Remodelling a minibinder against a DUF1840 domain-containing protein

The target, a DUF1840 domain-containing protein from Burkholderiales, had this sequence: MLYKFKSKATGDLIMLEPNGRRVLQLIGKSPDPTGIIQPAQMPAAIAALEAAVAQEEAEHKAAEQEAEAKGEKLPPKADTVSLRQRAVPFIDMLRRSEAAGHDVVWGV

The starting design was a 71-residue minibinder: SLEKLLEEYAKILSDDEIFLLMMEVFNELVKEGLVEEKDFGYIGSSESPEAEKIFVEKLEEKFKEKIKERQ

Co-folded model of the target and the binder:
Amino acid sequence: MLYKFKSKATGDLIMLEPNGRRVLQLIGKSPDPTGIIQPAQMPAAIAALEAAVAQEEAEHKAAEQEAEAKGEKLPPKADTVSLRQRAVPFIDMLRRSEAAGHDVVWGV
Amino acid sequence: SLEKLLEEYAKILSDDEIFLLMMEVFNELVKEGLVEEKDFGYIGSSESPEAEKIFVEKLEEKFKEKIKERQ
Repeated sequence: MLYKFKSKATGDLIMLEPNGRRVLQLIGKSPDPTGIIQPAQMPAAIAALEAAVAQEEAEHKAAEQEAEAKGEKLPPKADTVSLRQRAVPFIDMLRRSEAAGHDVVWGV
Repeated sequence: SLEKLLEEYAKILSDDEIFLLMMEVFNELVKEGLVEEKDFGYIGSSESPEAEKIFVEKLEEKFKEKIKERQ
């Protein structure tokens, strides 16, 4: 299953189901097959996504600092995708949609 | 179509592998001047059917190459 997000302010944004469910849960939406984010909800949604990104990055930085202090080597991160990488296009869609006053919808 | 390609290969490749290969192909299209960097994430839209076709073809090639690396 895929999520396809639509806005009159942007092109369509397609996400694999695990990623789509993740971003919807982070912004406080139920990961239902259909839904809507209205412009009034977009500032809080963007803030929630950015806070989650910052939290993940702080955790990675703290882990790097701890490993360096112990003289240990961190496992490589090259085979995983960060939350920032996954969230960037969705945050962009929300920013453009808020600026233009257009809803973001999916499943319709 | 992009949706059909993703549904097929999501059974074989991980979500991370698919995302990274999509980023790789997108960046190639940016270098070729077929899409702009700001359009990342939107390549599946109807605004440029020609760019979508090229993206899907290149992405499938990358998927097949990734699967061969596992053998």

The site on the target comprised strand residues Leu2, Lys4, Leu13, Ile14 and Leu16, loops around Gly11 and Val81, and a helical face running from Gln85 to Arg96. The binder laid its first helix against target Leu2, its second against Leu16, Val81 and Arg86, and a long loop between Gly11 and the helical face. All structures and effects on binding described here were a model's predictions, not measurements. Each step was made on the working design, the best found up to that point.

The first step combined Glu3Ile, Glu7Phe and Tyr42Met, and ranked about level with the starting design. Binder Ile3 gave up the salt bridge to target Lys4, and Phe7 lost steady contact with target Leu2. Met42 still lay against target Thr10, Gly11 and Met93 but lacked the tyrosine's hydrogen bonds to Asp92 and the backbone of Pro89 and Met93. New links from binder Asp39 to target Arg96, and from binder Ile43 to the Asp12 backbone, may have offset these losses. The starting design was kept.

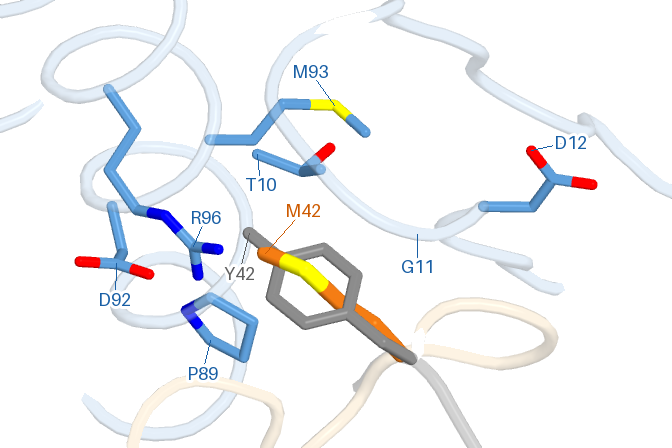
Tyr42Met near target Gly11, Asp92 and Met93, with the old side chain gray, the new one orange and target residues blue. Here and below, any dashes link polar atoms that lie close in one sampled model; only those that persist from model to model count as bonds in the text.

Tyr42Lys, Ile43Leu and Val56Lys together scored above the starting design. Binder Lys42 kept much of the tyrosine's packing and its hydrogen bond to the backbone of target Pro89, and added a salt bridge to Asp92, although it lay near the positive Arg96. A lysine offers a hydrocarbon stem with a charged tip, which plausibly suited a surface holding both a methionine and an aspartate. Binder Leu43 formed a backbone hydrogen bond with target Asp12, binder Asp39 paired with Arg96, and Lys56 made no steady contact. The credit could not be divided, and all three replacements entered the working design.

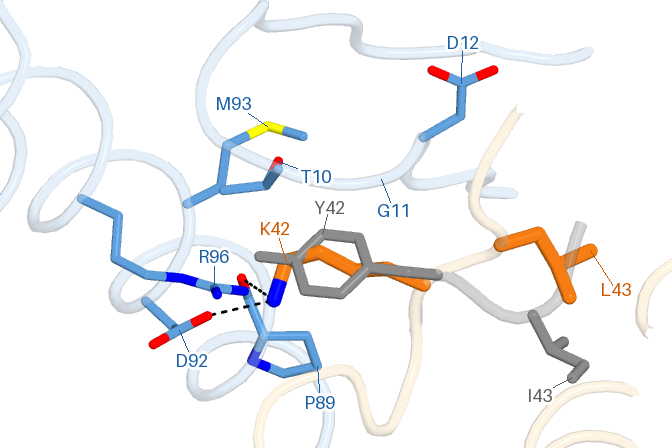
Tyr42Lys and Ile43Leu beside target Gly11, Asp12, Pro89 and Asp92.

With Gly44Asn and Ser48Tyr, the design ranked far higher. Binder Asn44 rested on target Gly11, which the glycine had only grazed, while position 48 had no steady contact before or after. Binder Asp39 gained a hydrogen bond to the Gly11 backbone, despite nearing target Asp92, and Lys42 reached target Leu13. Replacing a flexible glycine may have settled the loop, though a contribution from Tyr48 could not be excluded. Both were carried into the working design.

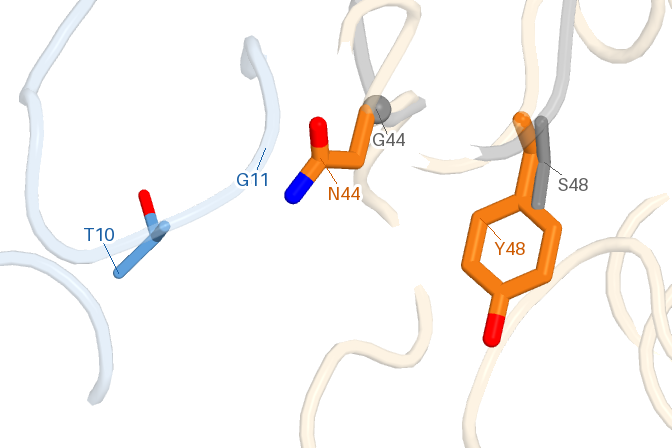
Gly44Asn and Ser48Tyr with target Thr10 and Gly11.

Glu3Asp with Leu43Met scored below the working design and was set aside. The shorter Asp3 still touched target Leu2 but lost the salt bridge to Lys4, and binder Met43 retained the backbone bond to target Asp12. The lost bridge was the visible change, but it had also disappeared in the first step without net cost, so the methionine may have mattered too.

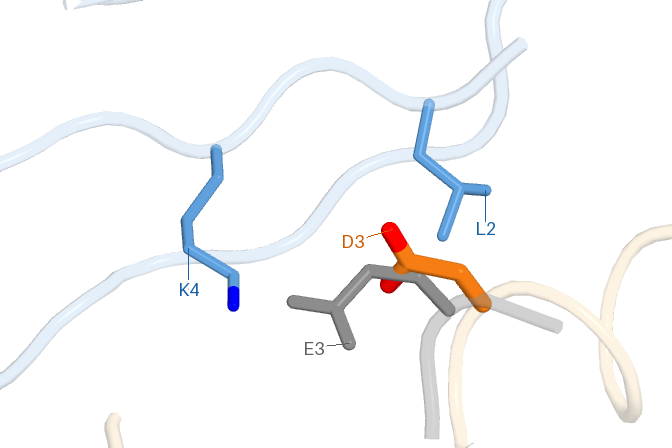
Glu3Asp beside target Leu2 and Lys4.

Leu6Met and Leu43Ala produced a design that ranked far lower. Binder Met6 added contact with target Ile14, but Ala43 lost the backbone bond to Asp12, and binder Asp39 lost its bond to target Gly11. Alanine has the same backbone groups as leucine, so the larger side chain may have helped indirectly, by holding the loop in position.

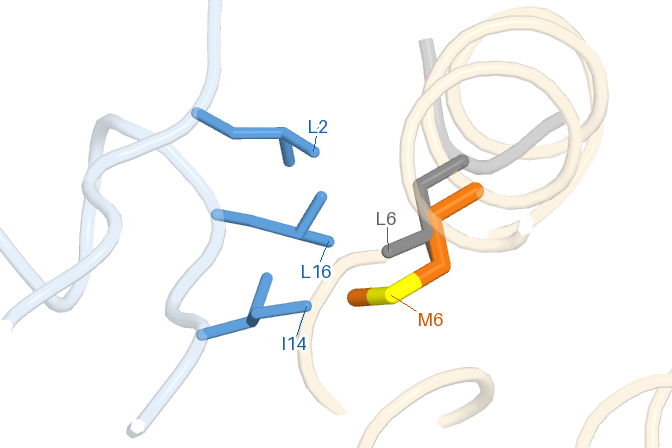
Leu6Met with target Leu2, Ile14 and Leu16.

The combination of Glu3Lys, Leu6Arg and Asp39Tyr scored far below the working design. The model could not place this binder with confidence, so its contacts were unknown. The replacements removed the acidic partners of target Lys4 and Arg96 and put a charge where a leucine had met target Leu2. Any of these could have contributed.

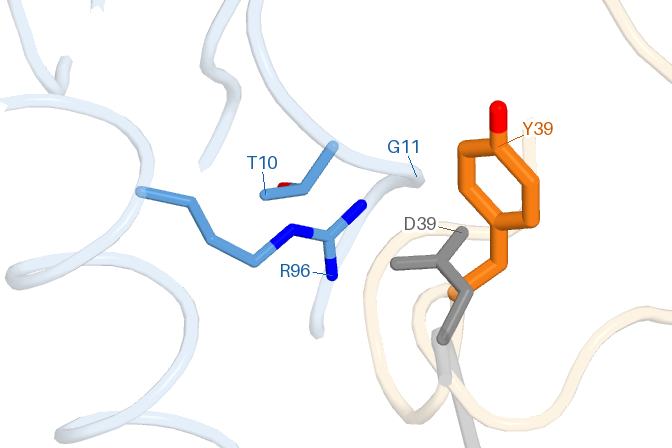
Asp39Tyr, overlaid on the working design's pose, near target Thr10, Gly11 and Arg96.

Lys38Ser, Asp39Glu and Lys42Leu also ranked far lower. Binder Ser38 added a hydrogen bond to target Arg96, and Glu39 kept the salt bridge there but lost the bond to the Gly11 backbone. Leu42 touched only target Gly11 and Leu13. Short and uncharged, it could not reproduce the lysine's bonds to Pro89 and Asp92, a likely part of the cost.

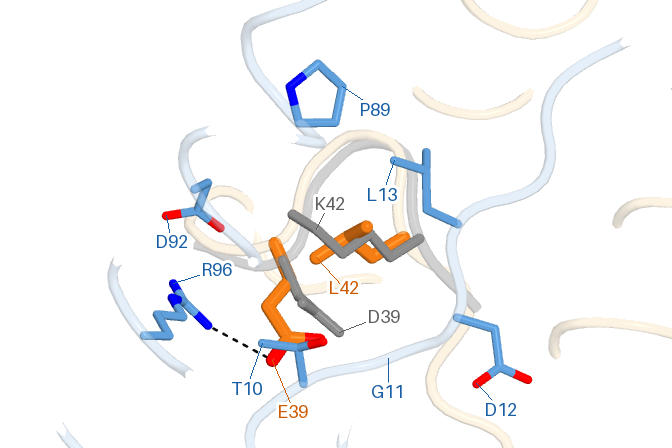
Lys42Leu and Asp39Glu among target Gly11, Leu13, Asp92 and Arg96.

In the second helix, Asp15Asn and Leu20Glu gave a score far below that of the working design. The binder shifted on the target. Asn15 kept target Pro18 but left Leu16, and Glu20 merely brushed Thr80 where the leucine had covered Asp79 and Val81. Binder Asp16 lost its packing and its salt bridge to target Arg86. A carboxylate suits neither a valine nor a neighbouring aspartate, so Glu20 may have dislodged the helix.

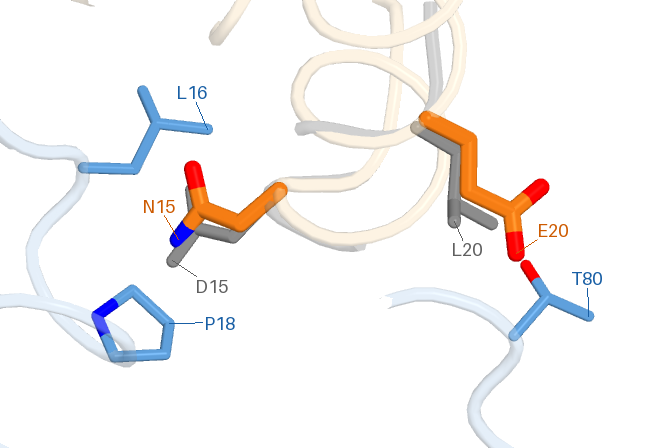
Asp15Asn and Leu20Glu near target Leu16, Pro18 and Thr80, with the earlier binder overlaid on the variant's pose.

The next step, Glu3Gln with Leu43Phe, ranked far lower. Neutral Gln3 made no salt bridge to target Lys4. Binder Phe43 kept the backbone bond to Asp12 and reached Ile14, but binder Leu2 lost Ile14 and Asn44 left Gly11. The ring appeared to gain its contact at the expense of other residues.

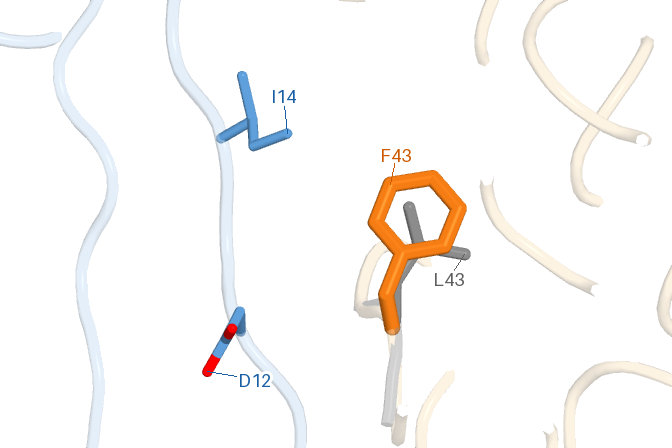
Leu43Phe against target Asp12 and Ile14.

Leu6Ile, Ile18Val and Lys42Arg scored about the same as the working design. Binder Ile6 and Val18 preserved the hydrophobic contacts with target Leu2 and Leu16, respectively. Arg42 kept both the bond to the target's Pro89 backbone and the salt bridge to Asp92, suggesting that either long, positive side chain could serve. With no gain, the working design stayed as it was.

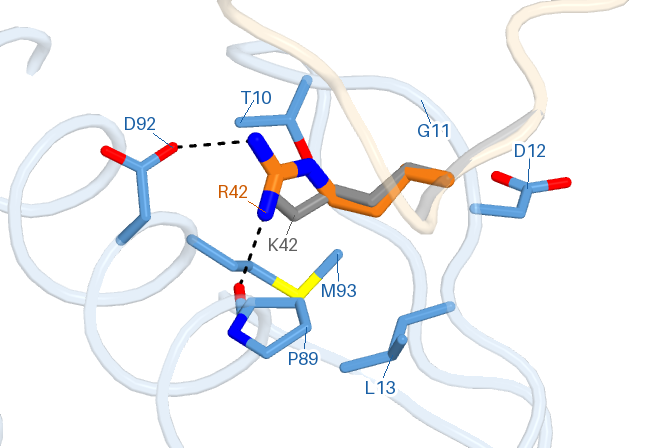
Lys42Arg among target Gly11, Leu13, Pro89, Asp92 and Met93.

A variant carrying Leu2Trp, Glu7Ala and Leu43Asn ranked far lower. Binder Trp2 still met target Ile14, Ala7 gave up only a marginal contact, and Asn43 kept the backbone bond to Asp12. Elsewhere, binder Lys38 lost its backbone bond to target Arg96 and lay close to that like charge. The bulky tryptophan or polar asparagine may have disturbed the fit, but the contacts did not show which.

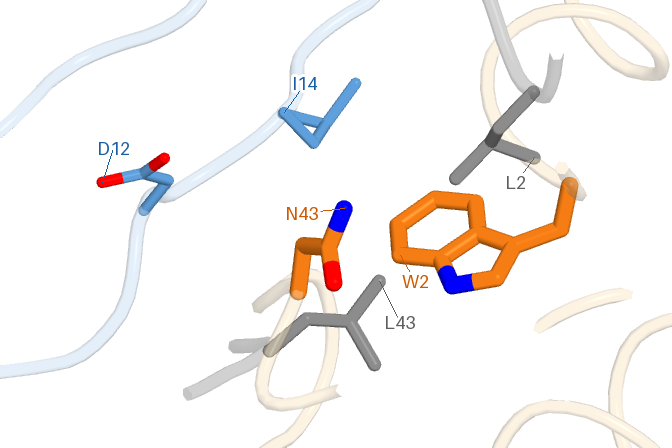
Leu43Asn and Leu2Trp with target Asp12 and Ile14.

Glu3Asp, Phe19Ile and Leu20Asp together scored far below the working design. No reliable placement of the binder emerged. Its Phe19 had spanned target Val81, Gln85 and Arg86, and Leu20 had covered Asp79 and Val81. Shrinking the first and charging the second presumably undermined this patch, and for a second time an acid at position 20 accompanied a large drop.

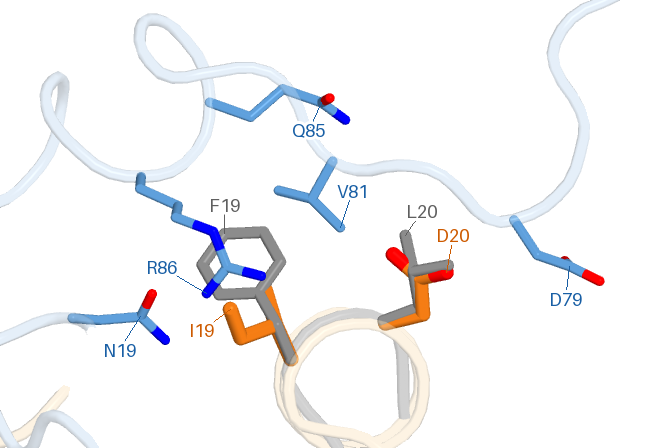
Phe19Ile and Leu20Asp, overlaid on the working design's pose, near target Asp79, Val81, Gln85 and Arg86.

Combining Leu6Met, Asp15Met and Asn44Thr left the design ranked far lower. The binder adopted a different pose. Met6 reached target Leu16, but Met15 only skimmed Met1 and Leu16 and lost Pro18. Binder Thr44 moved from target Gly11 to Ile14, forming hydrogen bonds with its backbone. These new bonds belonged to a rearranged interface and evidently did not compensate for what was lost.

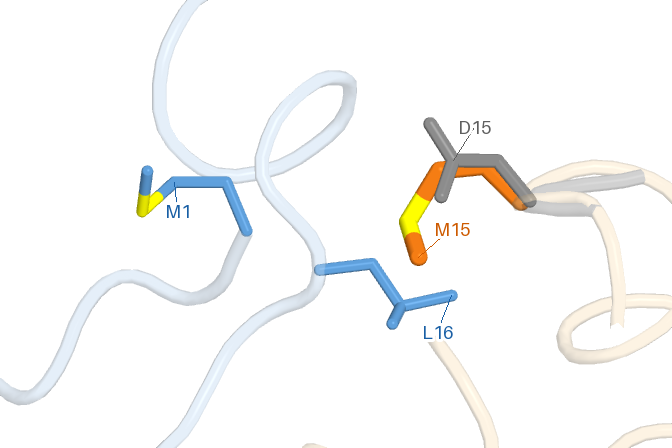
Asp15Met near target Met1 and Leu16, with the earlier binder overlaid on the variant's pose.

Leu6Ile, Leu43Ile and Tyr48Glu scored far below the working design. Binder Ile6 added target Ile14, Ile43 kept its backbone bond, and Glu48, like the tyrosine, made no steady contact. However, binder Asp39 lost target Gly11 and Lys42 lost Leu13. Since Ile6 had been tolerated earlier, the two loop replacements were the likelier causes, perhaps acting through the loop's shape.

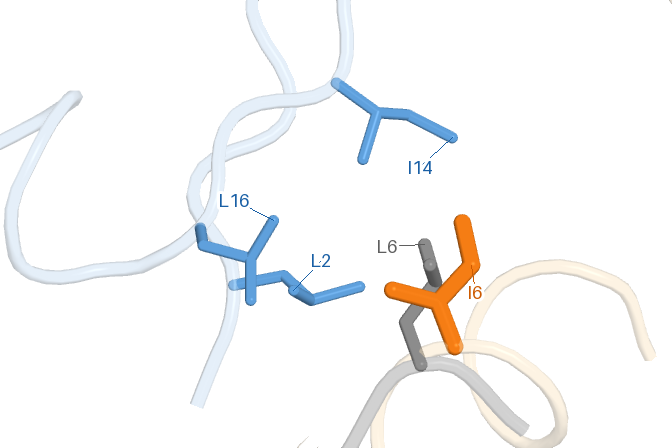
Leu6Ile beside target Leu2, Ile14 and Leu16.

When Lys42Phe was paired with Leu43Ile, the design ranked far lower. Binder Phe42 covered much of the lysine's surface but could bond to neither target Pro89 nor Asp92. Ile43 added packing on target Asp12 and Ile14, while binder Asp39 and Asn44 both lost their contacts with Gly11. Hydrophobic coverage seemed a poor substitute for the polar links of this loop.

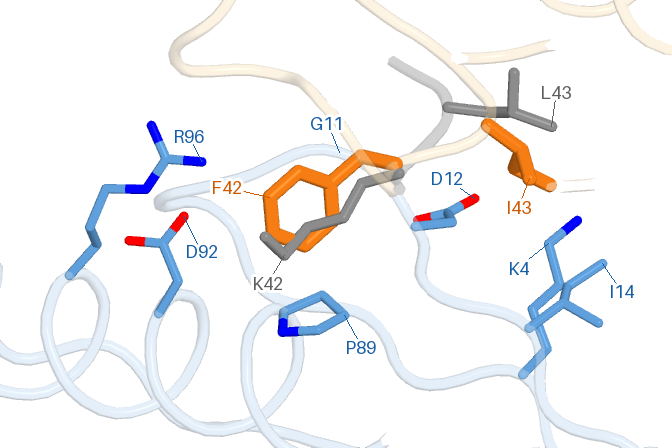
Lys42Phe and Leu43Ile with target Asp12, Ile14, Pro89 and Asp92.

Leu2Arg with Leu43Tyr likewise scored far below the working design. Binder Arg2 remained on target Ile14, bringing a charge to a hydrophobic contact. Tyr43 reached Ile14 and hydrogen-bonded to target Lys4, but binder Asp39 lost its Gly11 bond and Lys42 stopped packing on Pro89. As with phenylalanine, a ring at position 43 gained contacts while its neighbours lost theirs.

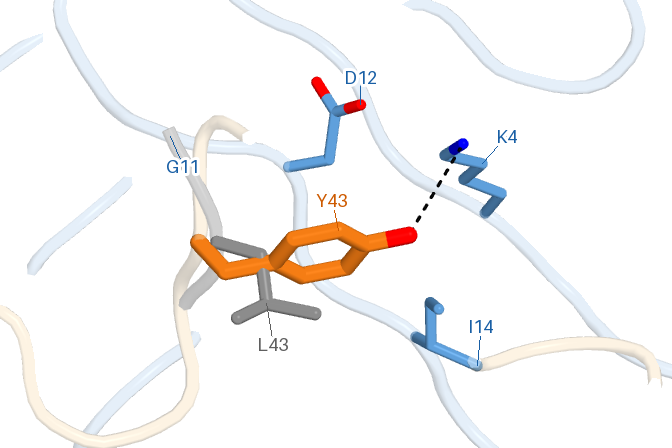
Leu43Tyr among target Lys4, Gly11, Asp12 and Ile14.

Glu3Leu and Gly41Phe ranked far lower as a pair. Binder Leu3 exchanged the salt bridge to target Lys4 for contact with Ile14. The glycine had hardly met the target, whereas Phe41 lay against its Thr10, Gly11, Leu13, Pro89, Asp92 and Met93. This was largely the surface used by binder Lys42, which lost Thr10 as Asp39 lost Gly11. The ring probably crowded the existing arrangement.

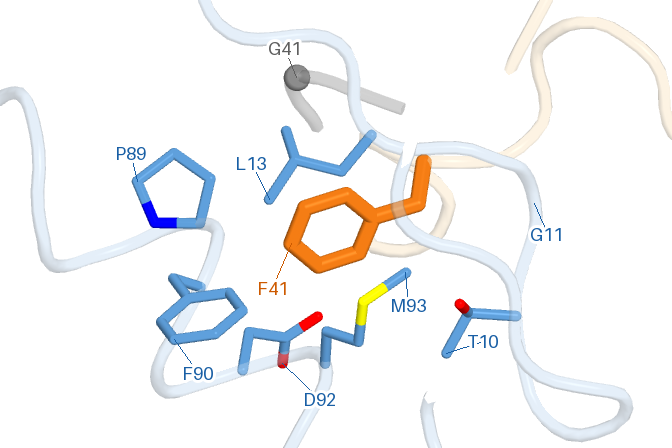
Gly41Phe among target Thr10, Leu13, Pro89 and Met93, with the earlier binder overlaid on the variant's pose.

A step made of Ile18Val, Lys42Leu and Glu52Lys scored far below the working design. Binder Val18 stayed on target Leu16, as it had when tolerated before. Leu42 again touched only target Gly11 and Leu13, and Lys52, in the third helix, turned a salt bridge with target Lys4 into a meeting of like charges. Either lost pairing could have accounted for the fall.

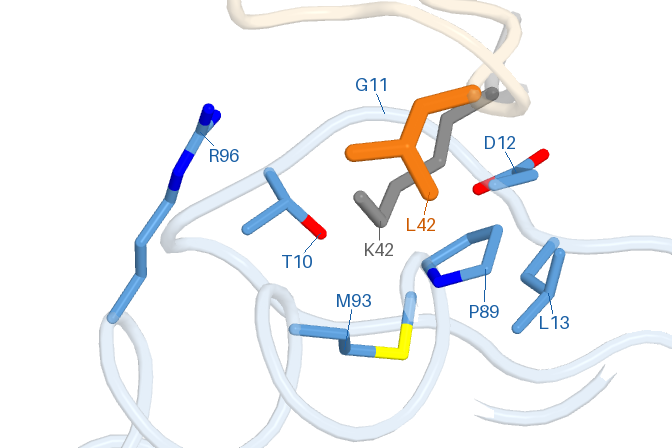
Lys42Leu with target Gly11, Leu13, Pro89 and Met93.

Leu2Arg, Glu7Asp and Leu43Ile gave a design that ranked far lower. Binder Arg2 still touched target Ile14, and Asp7 settled against target Leu2, but Ile43 lost the backbone bond to Asp12. Binder Asp39 again lost Gly11, and Lys42 its packing on Pro89. Isoleucine branches closer to the backbone than leucine and may have altered the loop, although it was never tested alone.

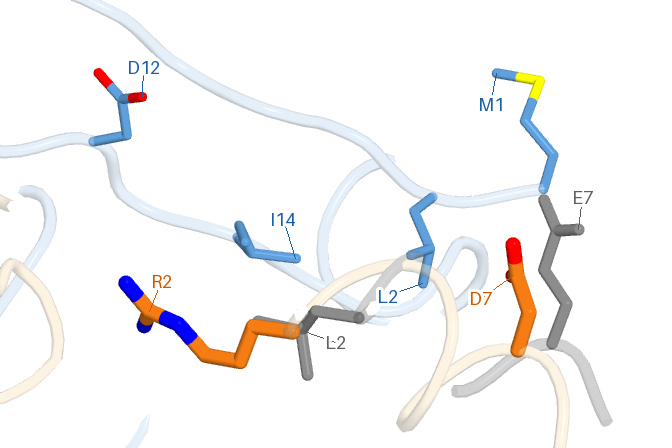
Glu7Asp and Leu2Arg near target Met1, Leu2 and Ile14.

The best design overall was the one reached in the third step, carrying Tyr42Lys, Ile43Leu, Gly44Asn, Ser48Tyr and Val56Lys. It ranked far higher than the start, and its interface was predicted with confidence.

Its sequence was: SLEKLLEEYAKILSDDEIFLLMMEVFNELVKEGLVEEKDFGKLNSSEYPEAEKIFKEKLEEKFKEKIKERQ

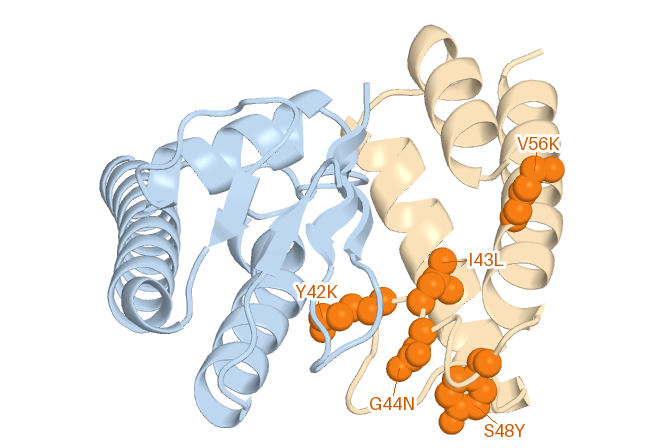
The final complex, with the target pale blue, the binder pale orange and the side chains that differ from the start as orange spheres.

Against this target, the predictions favored a loop fitted between Gly11 and the helical face. Binder position 42 did best with a long, positive side chain, lysine or arginine, able to pack on target Met93 and bond to Pro89 and Asp92. Around it, the preferred residues were Asp39, linking target Gly11 and Arg96, a small Gly41, Leu43 with its backbone bonded to target Asp12, and Asn44 on Gly11, accompanied by Tyr48. Every variant that replaced Leu43 ranked lower, though each also carried other changes.

In the binder's helices, the predictions favored aliphatic side chains at positions 2, 6 and 18 against target Ile14, Leu2 and Leu16, respectively, and hydrophobic Phe19 and Leu20 over Val81. Binder Asp15 lay on target Leu16 and Pro18, while Asp16 paired with target Arg86, and Glu3 and Glu52 with Lys4. The features to avoid, as far as combined replacements could show, were an acid at position 20, positive charges facing target Lys4, leucine or phenylalanine at 42, and rings at 41 or 43 that added contacts while disturbing the rest of the loop.